Client: The target is a Myb-like domain-containing protein from Phytophthora: MSDEKRRNYSEEEDVMLLRQVLGDRPFQAQRGKITGAWDALAAKLVADDSFPRLKLSGKNAQSRFDKLVKTRRQENEESMAASGVSEEESEKALLLDELIELVDDHTESVCAAKAADTLKRQREEEASATARRLTMETL

The starting design is a 65-residue minibinder: SLREILIIVDDLVDELQRILQYLWNNEDDDDDNDDLDYIIDFFYNMYVSIEKLSYKLRKEIEKLQ

Computed backbone of the complex, before any changes:
């Protein structure tokens, strides 16, 4: 009954979630479609007979993904600080490392697009200002 | 302009997402905290609403081309 509110995810649940996130990539959806993409992802997981939870919301799926990413980033930082540490690579860890790269690549792409749009608007404003000056100078 | 309003709305969506990430990361998996659950639901519902507003604004701007 309250499976969607449970915060204790099993390794199997986490792996299934991460596999589905890699396939659906809801964090790459167009602005305004992101929450719907998480809802659709959660519905796919619940519909899978192998998935142990009877209910999962897009909110809870997104929340779990964000927690897994944060934990893995902290683990990676600690590993970089510990000289000569060899780490066991589970499927969960491999999926998370790939997904973190994709999340960071998407964030970079959005930032670049915003910067390009800002520059385009600045150029349009400069062109408009130039046209006004030329109009005033036509004698 | 609608485009300037869209920029503000999109920045708000980003801020709400950061707030949610903070709240989610401060949840204790074993802690049944009704006050935290309420706060999370409040910001999640706002995030959903403002994200949808962003989409609607984008569509209105497209109509004004």
């Amino acid at each position: 009954m309250s499976d969607e509110k449970r915060r204790n995810y099993s390794e199997e649940e986490d792996v299934m979630l991460l596999r589905q996130v890699l396939g659906d990539r809801p964090f790459q959806a167009q602005r305004g479609k992101i929450t719907g993409a998480w809802d659709a992802l959660a519905a796919k997981l619940v519909a899978d007979d192998s998935f142990p939870r009877l209910k999962l919301s897009g909110k809870n799926a997104q929340s779990r993904f964000d927690k897994l990413v944060k934990t893995r980033r902290q683990e990676n930082e600690e590993s970089m600080a510990a000289s000569g540490v060899s780490e066991e690579e589970s499927e969960k860890a491999l999926l998370l490392d790939e997904l973190i790269e994709l999340v960071d690549d998407h964030t970079e792409s959005v930032c670049a697009a915003k910067a390009a749009d800002t520059l385009k608007r600045q150029r349009e404003e400069e062109a408009s200002a130039t046209a006004r000056r030329l109009t005033m100078e036509t004698l | 302009s609608l485009r300037e309003i869209l920029i503000i709305v999109d920045d708000l969506v980003d801020e709400l997402q950061r707030i949610l990430q903070y709240l989610w990361n401060n949840e204790d998996d074993d802690d049944d905290n009704d006050d935290l659950d309420y706060i999370i639901d409040f910001f999640y519902n706002m995030y959903v609403s403002i994200e949808k507003l962003s989409y609607k604004l984008r569509k209105e701007i497209e109509k004004l081309q």

Where do they meet?

Consultant: The binder's two helices lie across the target's Q30 to K33 loop, the adjoining I34 and T35, and a helical stretch from K59 to K70. Target R7, K114 and R121 also line the site. Nothing here comes from an experiment; structures and binding effects alike are predicted.

Client: Does the Q17H, E51D variant still hold onto the target as well as the start?

Consultant: Yes, and it is predicted to hold far better. In helix 1, binder Q17 only grazes target Q62, whereas H17 hydrogen-bonds to Q62 and D66. In helix 2, D51 keeps the glutamate's hydrogen bonds to target I34 and T35 and adds one to the G32 backbone, so the shorter acid may fit that turn more closely. Either mutation could drive the gain. Both enter the template, the best design so far, on which each variant is built.

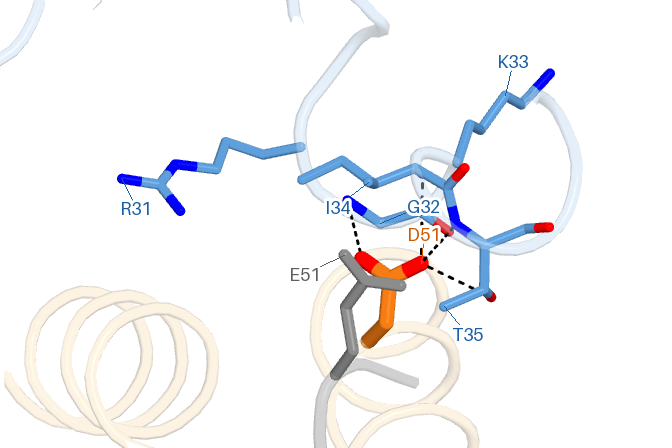
E51D beside target R31 to T35, with the old side chain gray, the new one orange and the target's residues blue. In every panel, a dashed line is a polar contact in that particular model; the text follows the consensus of the predictions, so the two can differ.

Client: Summarise what I7L with D11P does to binding.

Consultant: Predicted binding is greatly reduced. Neither residue at binder position 7 makes a steady contact, but P11 gives up D11's salt bridge to target K114. Proline also lacks the backbone NH that a helix needs, so it may distort helix 1.

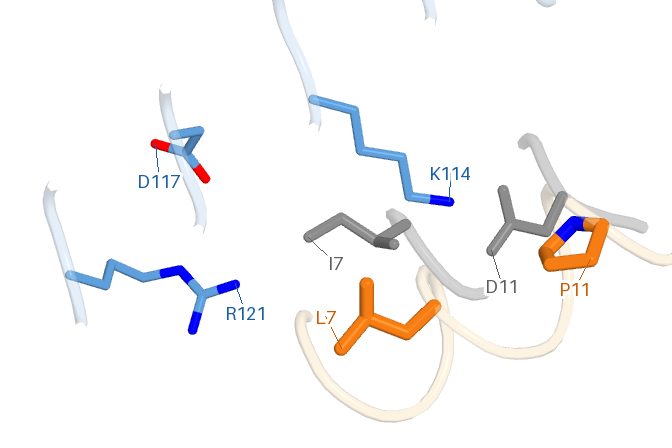
D11P and I7L, with target K114, D117 and R121.

Client: Is the I7D, H17F variant expected to keep, gain or lose binding?

Consultant: It is expected to lose binding. Binder D7 gains a salt bridge to target R121, but F17 cannot form histidine's hydrogen bonds and only brushes target Q62 and D66. Binder D11 also loses its bridge to K114, and Y47 its hydrogen bond to Q62. These losses plausibly outweigh the new charge pair.

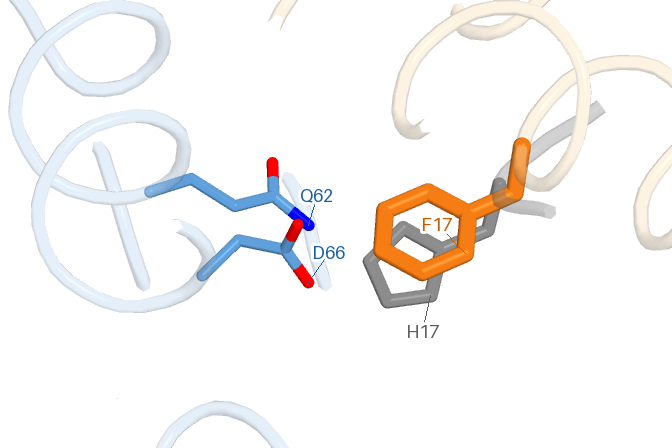
H17F, with target Q62 and D66.

Client: Should K52V be avoided?

Consultant: No, it boosts predicted binding and joins the template. Binder K52, in helix 2, hardly reaches target G32, and V52 has no lasting contact. Further along, binder R58 now rests against target Q30 and hydrogen-bonds to the R31 backbone. Removing a positive charge near this basic loop may help the helix settle there.

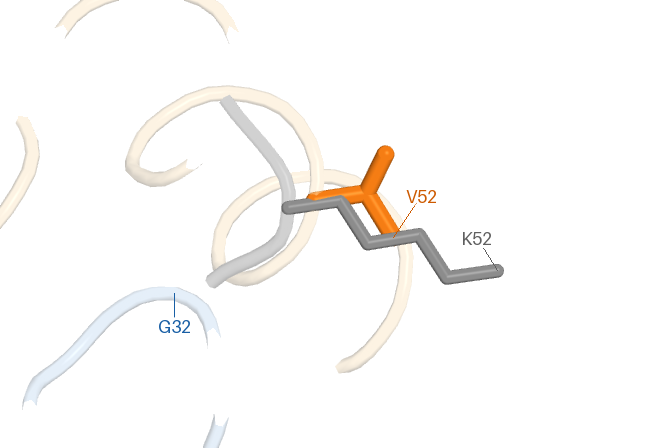
K52V, with target G32.

Client: Does the D10N variant hold on more tightly?

Consultant: Seemingly not; its predicted grip loosens sharply. In the template, binder D10 in helix 1 lies against target R31 and makes a backbone hydrogen bond with it. The variant cannot be placed reliably, so its contacts are unknown. Asparagine is about the same size but neutral, which suggests that negative charge matters beside this arginine.

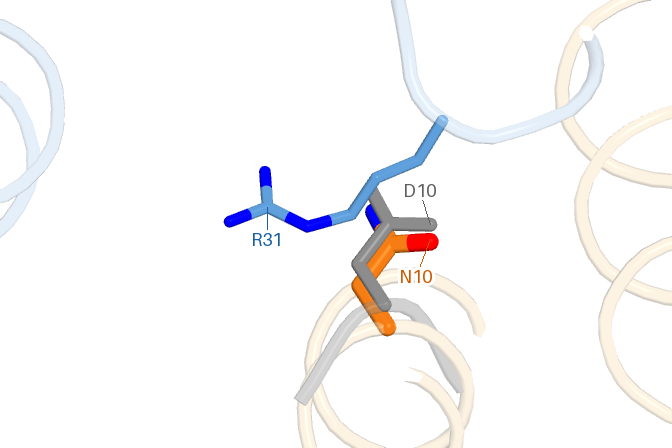
D10N laid onto the template's pose, with target R31.

Client: Judge the N25P variant: does binding drop?

Consultant: Yes, the prediction is a steep drop. Binder N25 sits near the end of helix 1, against target K70, and with proline no trustworthy bound arrangement emerges. Proline may disturb the turn that positions binder W24 and E27, both of which touch the target.

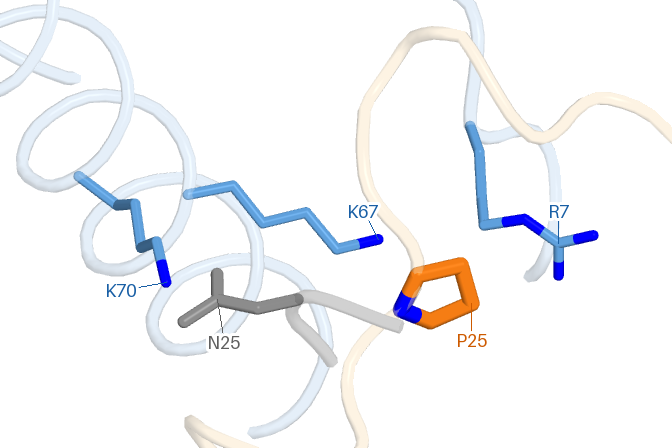
N25P overlaid on the template's pose, with target R7, K67 and K70.

Client: Does the E27N variant hold on as well as the template?

Consultant: No, it is predicted to hold far less well. From the binder's loop, E27 forms salt bridges with target R7 and K67, while N27 makes no stable contact. Binder W24 also loses its packing against K67. A shorter, neutral side chain apparently cannot tie the loop to those two basic residues.

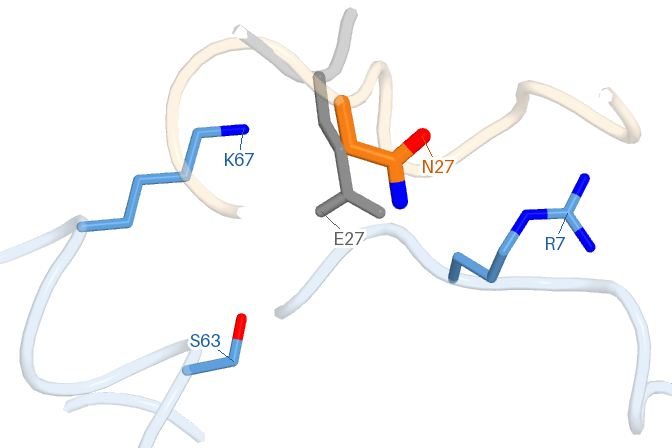
E27N, with target R7, S63 and K67.

Client: What is the consequence of D14E for binding?

Consultant: Reduced binding, as modelled. Binder D14, in helix 1, pairs with both target R31 and K114. E14 lies against R31 and keeps that salt bridge but loses K114. Since the charge is unchanged, the extra methylene probably moves the carboxylate away from the spot where it serves both partners.

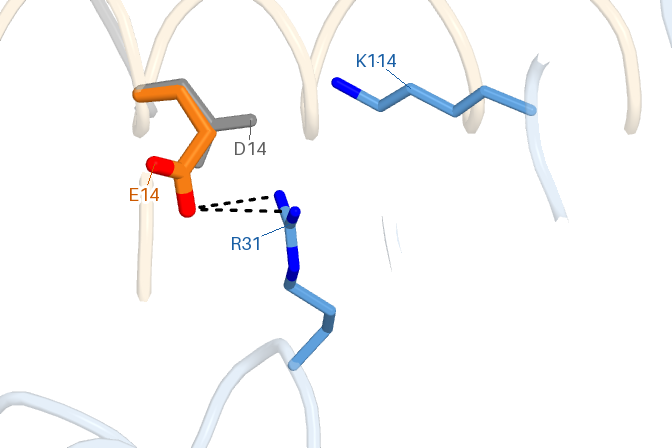
D14E, with target R31 and K114.

Client: Should I expect N25D with D51G to keep, gain or lose binding?

Consultant: A large loss is expected. In the template, binder N25 touches target K70, and D51 hydrogen-bonds to the backbone of G32, I34 and T35 and to the T35 side chain. The variant has no dependable pose. Glycine has no side chain to make those bonds and tends to weaken helices, which makes it a likely cause, though N25D may contribute.

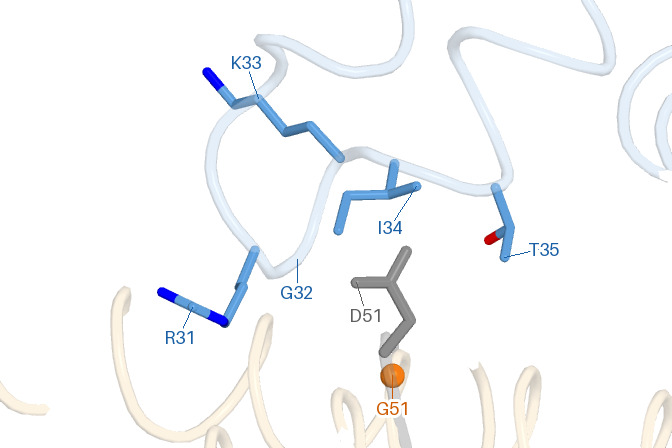
D51G placed on the template's pose, with target R31 to T35.

Client: Is Q21M with Y44L a pair to avoid?

Consultant: Yes, predicted binding falls heavily. Binder Q21 in helix 1 rests on target D66, while Y44 in helix 2 lies along target K59 and hydrogen-bonds to its backbone. Where the variant sits is uncertain. Both mutations put hydrophobic groups in place of polar ones beside charged residues, a plausible mismatch, but their effects cannot be separated.

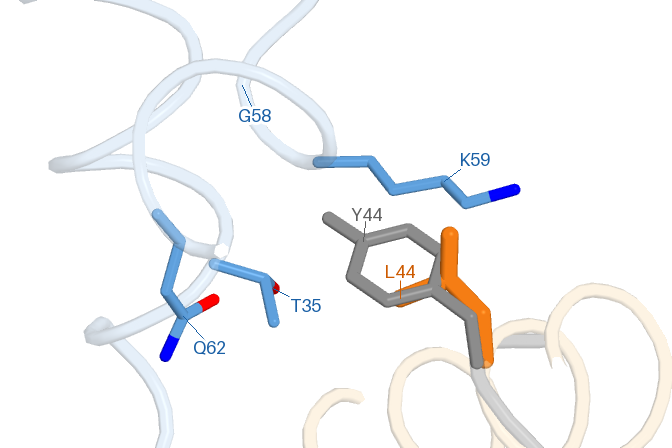
Y44L laid onto the template's pose, with target T35, G58, K59 and Q62.

Client: Does Y55F give a tighter hold?

Consultant: Apparently not; the computed grip is much looser. Binder Y55, in helix 2, leans on target G32 and K33, and the F55 variant finds no convincing placement. Only the hydroxyl is removed, so a polar tip may matter here. It makes no evident hydrogen bond to the target, however, and the contacts leave so large a loss unexplained.

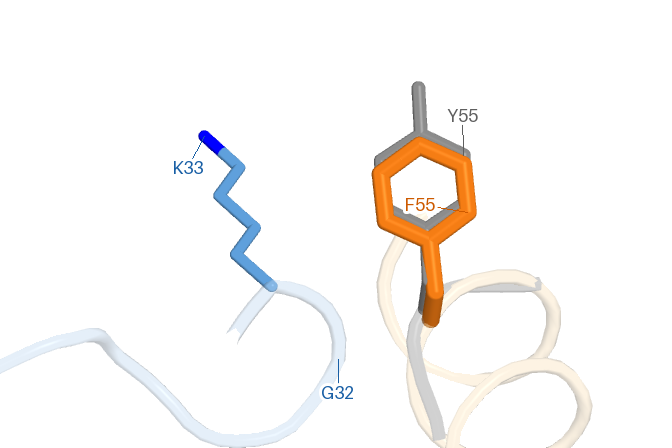
Y55F overlaid on the template's pose, with target G32 and K33.

Client: Give a verdict on D32H: does binding drop?

Consultant: No, it is predicted to hold roughly steady. In the binder's loop, D32 only skims target R7, and H32 only skims target M1. Neither seems to contribute much, and the template keeps D32.

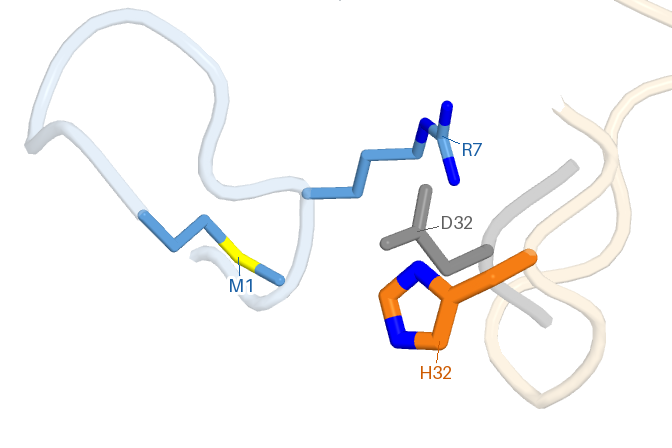
D32H, with target M1 and R7.

Client: With D28F and V48L, does the binder hold on as well as before?

Consultant: No, its modelled hold is far weaker. Binder loop residue D28 has a faint contact with target R7, and F28 has no steady partner. In helix 2, L48 sits on target T35 as valine does. Binder D37 also loses its salt bridge to R7. A less acidic loop or crowding by leucine could be responsible.

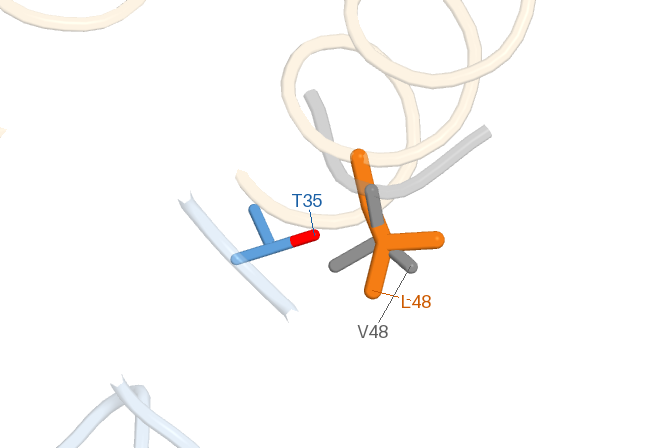
V48L, with target T35.

Client: Sum up the effect of E27K with R58Q.

Consultant: Predicted binding is strongly reduced. Binder K27 loses the glutamate's bridges to target R7 and K67, and D37 also parts from R7, although binder D29 picks up K67. In helix 2, Q58 keeps the bond to the target's R31 backbone and trades arginine's packing for a hydrogen bond to Q30. Given the E27N result, the charge reversal is the likelier cause.

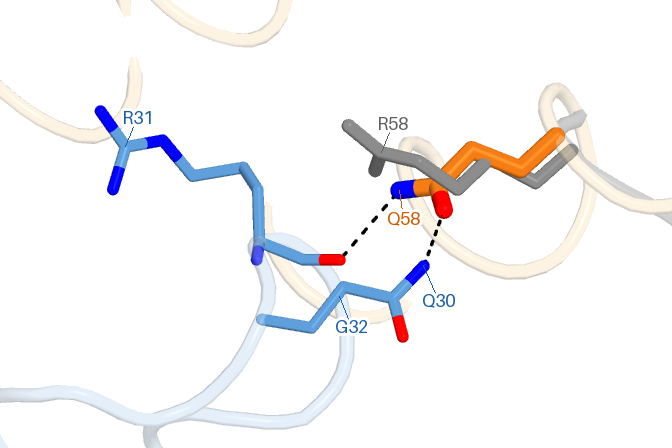
R58Q, with target Q30, R31 and G32.

Client: Is D41T likely to keep, gain or lose binding?

Consultant: It is predicted to lose a great deal. Binder D41, in helix 2, forms a salt bridge with target K59, and the variant has no reliable docked position. Threonine lacks the charge, and its branched side chain is not ideal in a helix. Either could explain the loss.

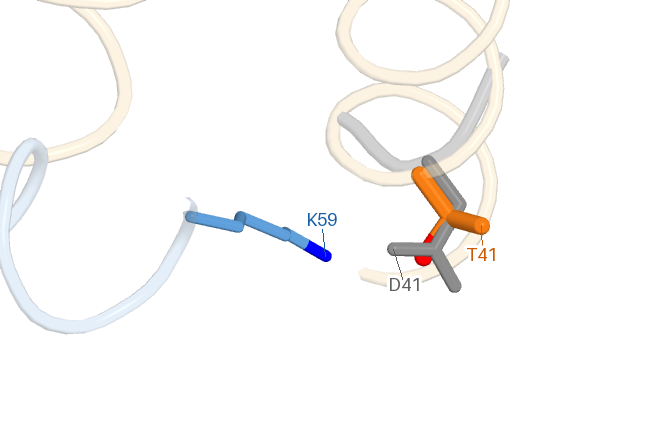
D41T placed on the template's pose, with target K59.

Client: Should I avoid I7V with Y55D?

Consultant: No, the pair improves predicted binding, and both enter the template. Binder I7 is at the fringe of target D117 and R121, and V7 makes no steady contact. D55 still nestles against target G32 and K33 and adds a salt bridge to K33, though binder R58 and K59 now lie near like charges, target R31 and K33. The bridge is a plausible source of the gain, but I7V may share the credit. Tyrosine and aspartate both offer a polar tip that phenylalanine lacks, so polarity may matter more here than a ring.

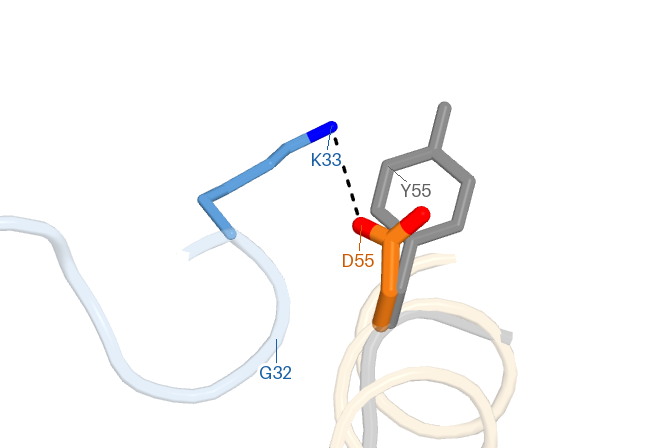
Y55D, with target G32 and K33.

Client: Which design comes out best overall?

Consultant: The one carrying I7V, Q17H, E51D, K52V and Y55D. It is predicted to bind far better than the start, with a confidently modelled interface: SLREILVIVDDLVDELHRILQYLWNNEDDDDDNDDLDYIIDFFYNMYVSIDVLSDKLRKEIEKLQ

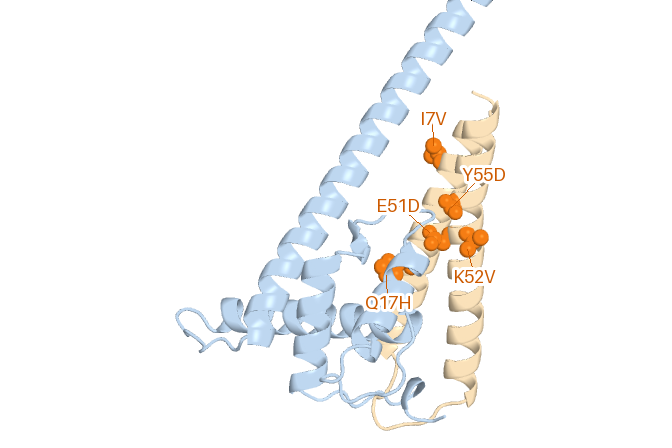
The whole final complex, with the target pale blue, the binder pale orange and side chains that differ from the start as orange spheres.

Client: What does this target want from a binder?

Consultant: The predictions favor well-placed acids facing its lysines and arginines. Single mutations support binder D10 at target R31, D14 between R31 and K114, E27 between R7 and K67, and D41 at K59. Length counts as well as charge, since glutamate does worse than aspartate at 14.

Along target G32 to T35, they favor binder D51 for backbone hydrogen bonds, valine over lysine at 52, and a polar residue at 55, with aspartate in the best design. Around target K59 to K67, that design uses side chains that can both pack and hydrogen-bond: binder H17, Q21, W24, Y44 and Y47. Support for H17, Q21, Y44, D51 and D55 comes from paired mutations, and for W24 and Y47 from contacts alone.

Binder position 32 appears to tolerate histidine. The predictions argue against proline in helix 1, neutralising or reversing the key acids, and replacing polar contact residues with purely hydrophobic ones.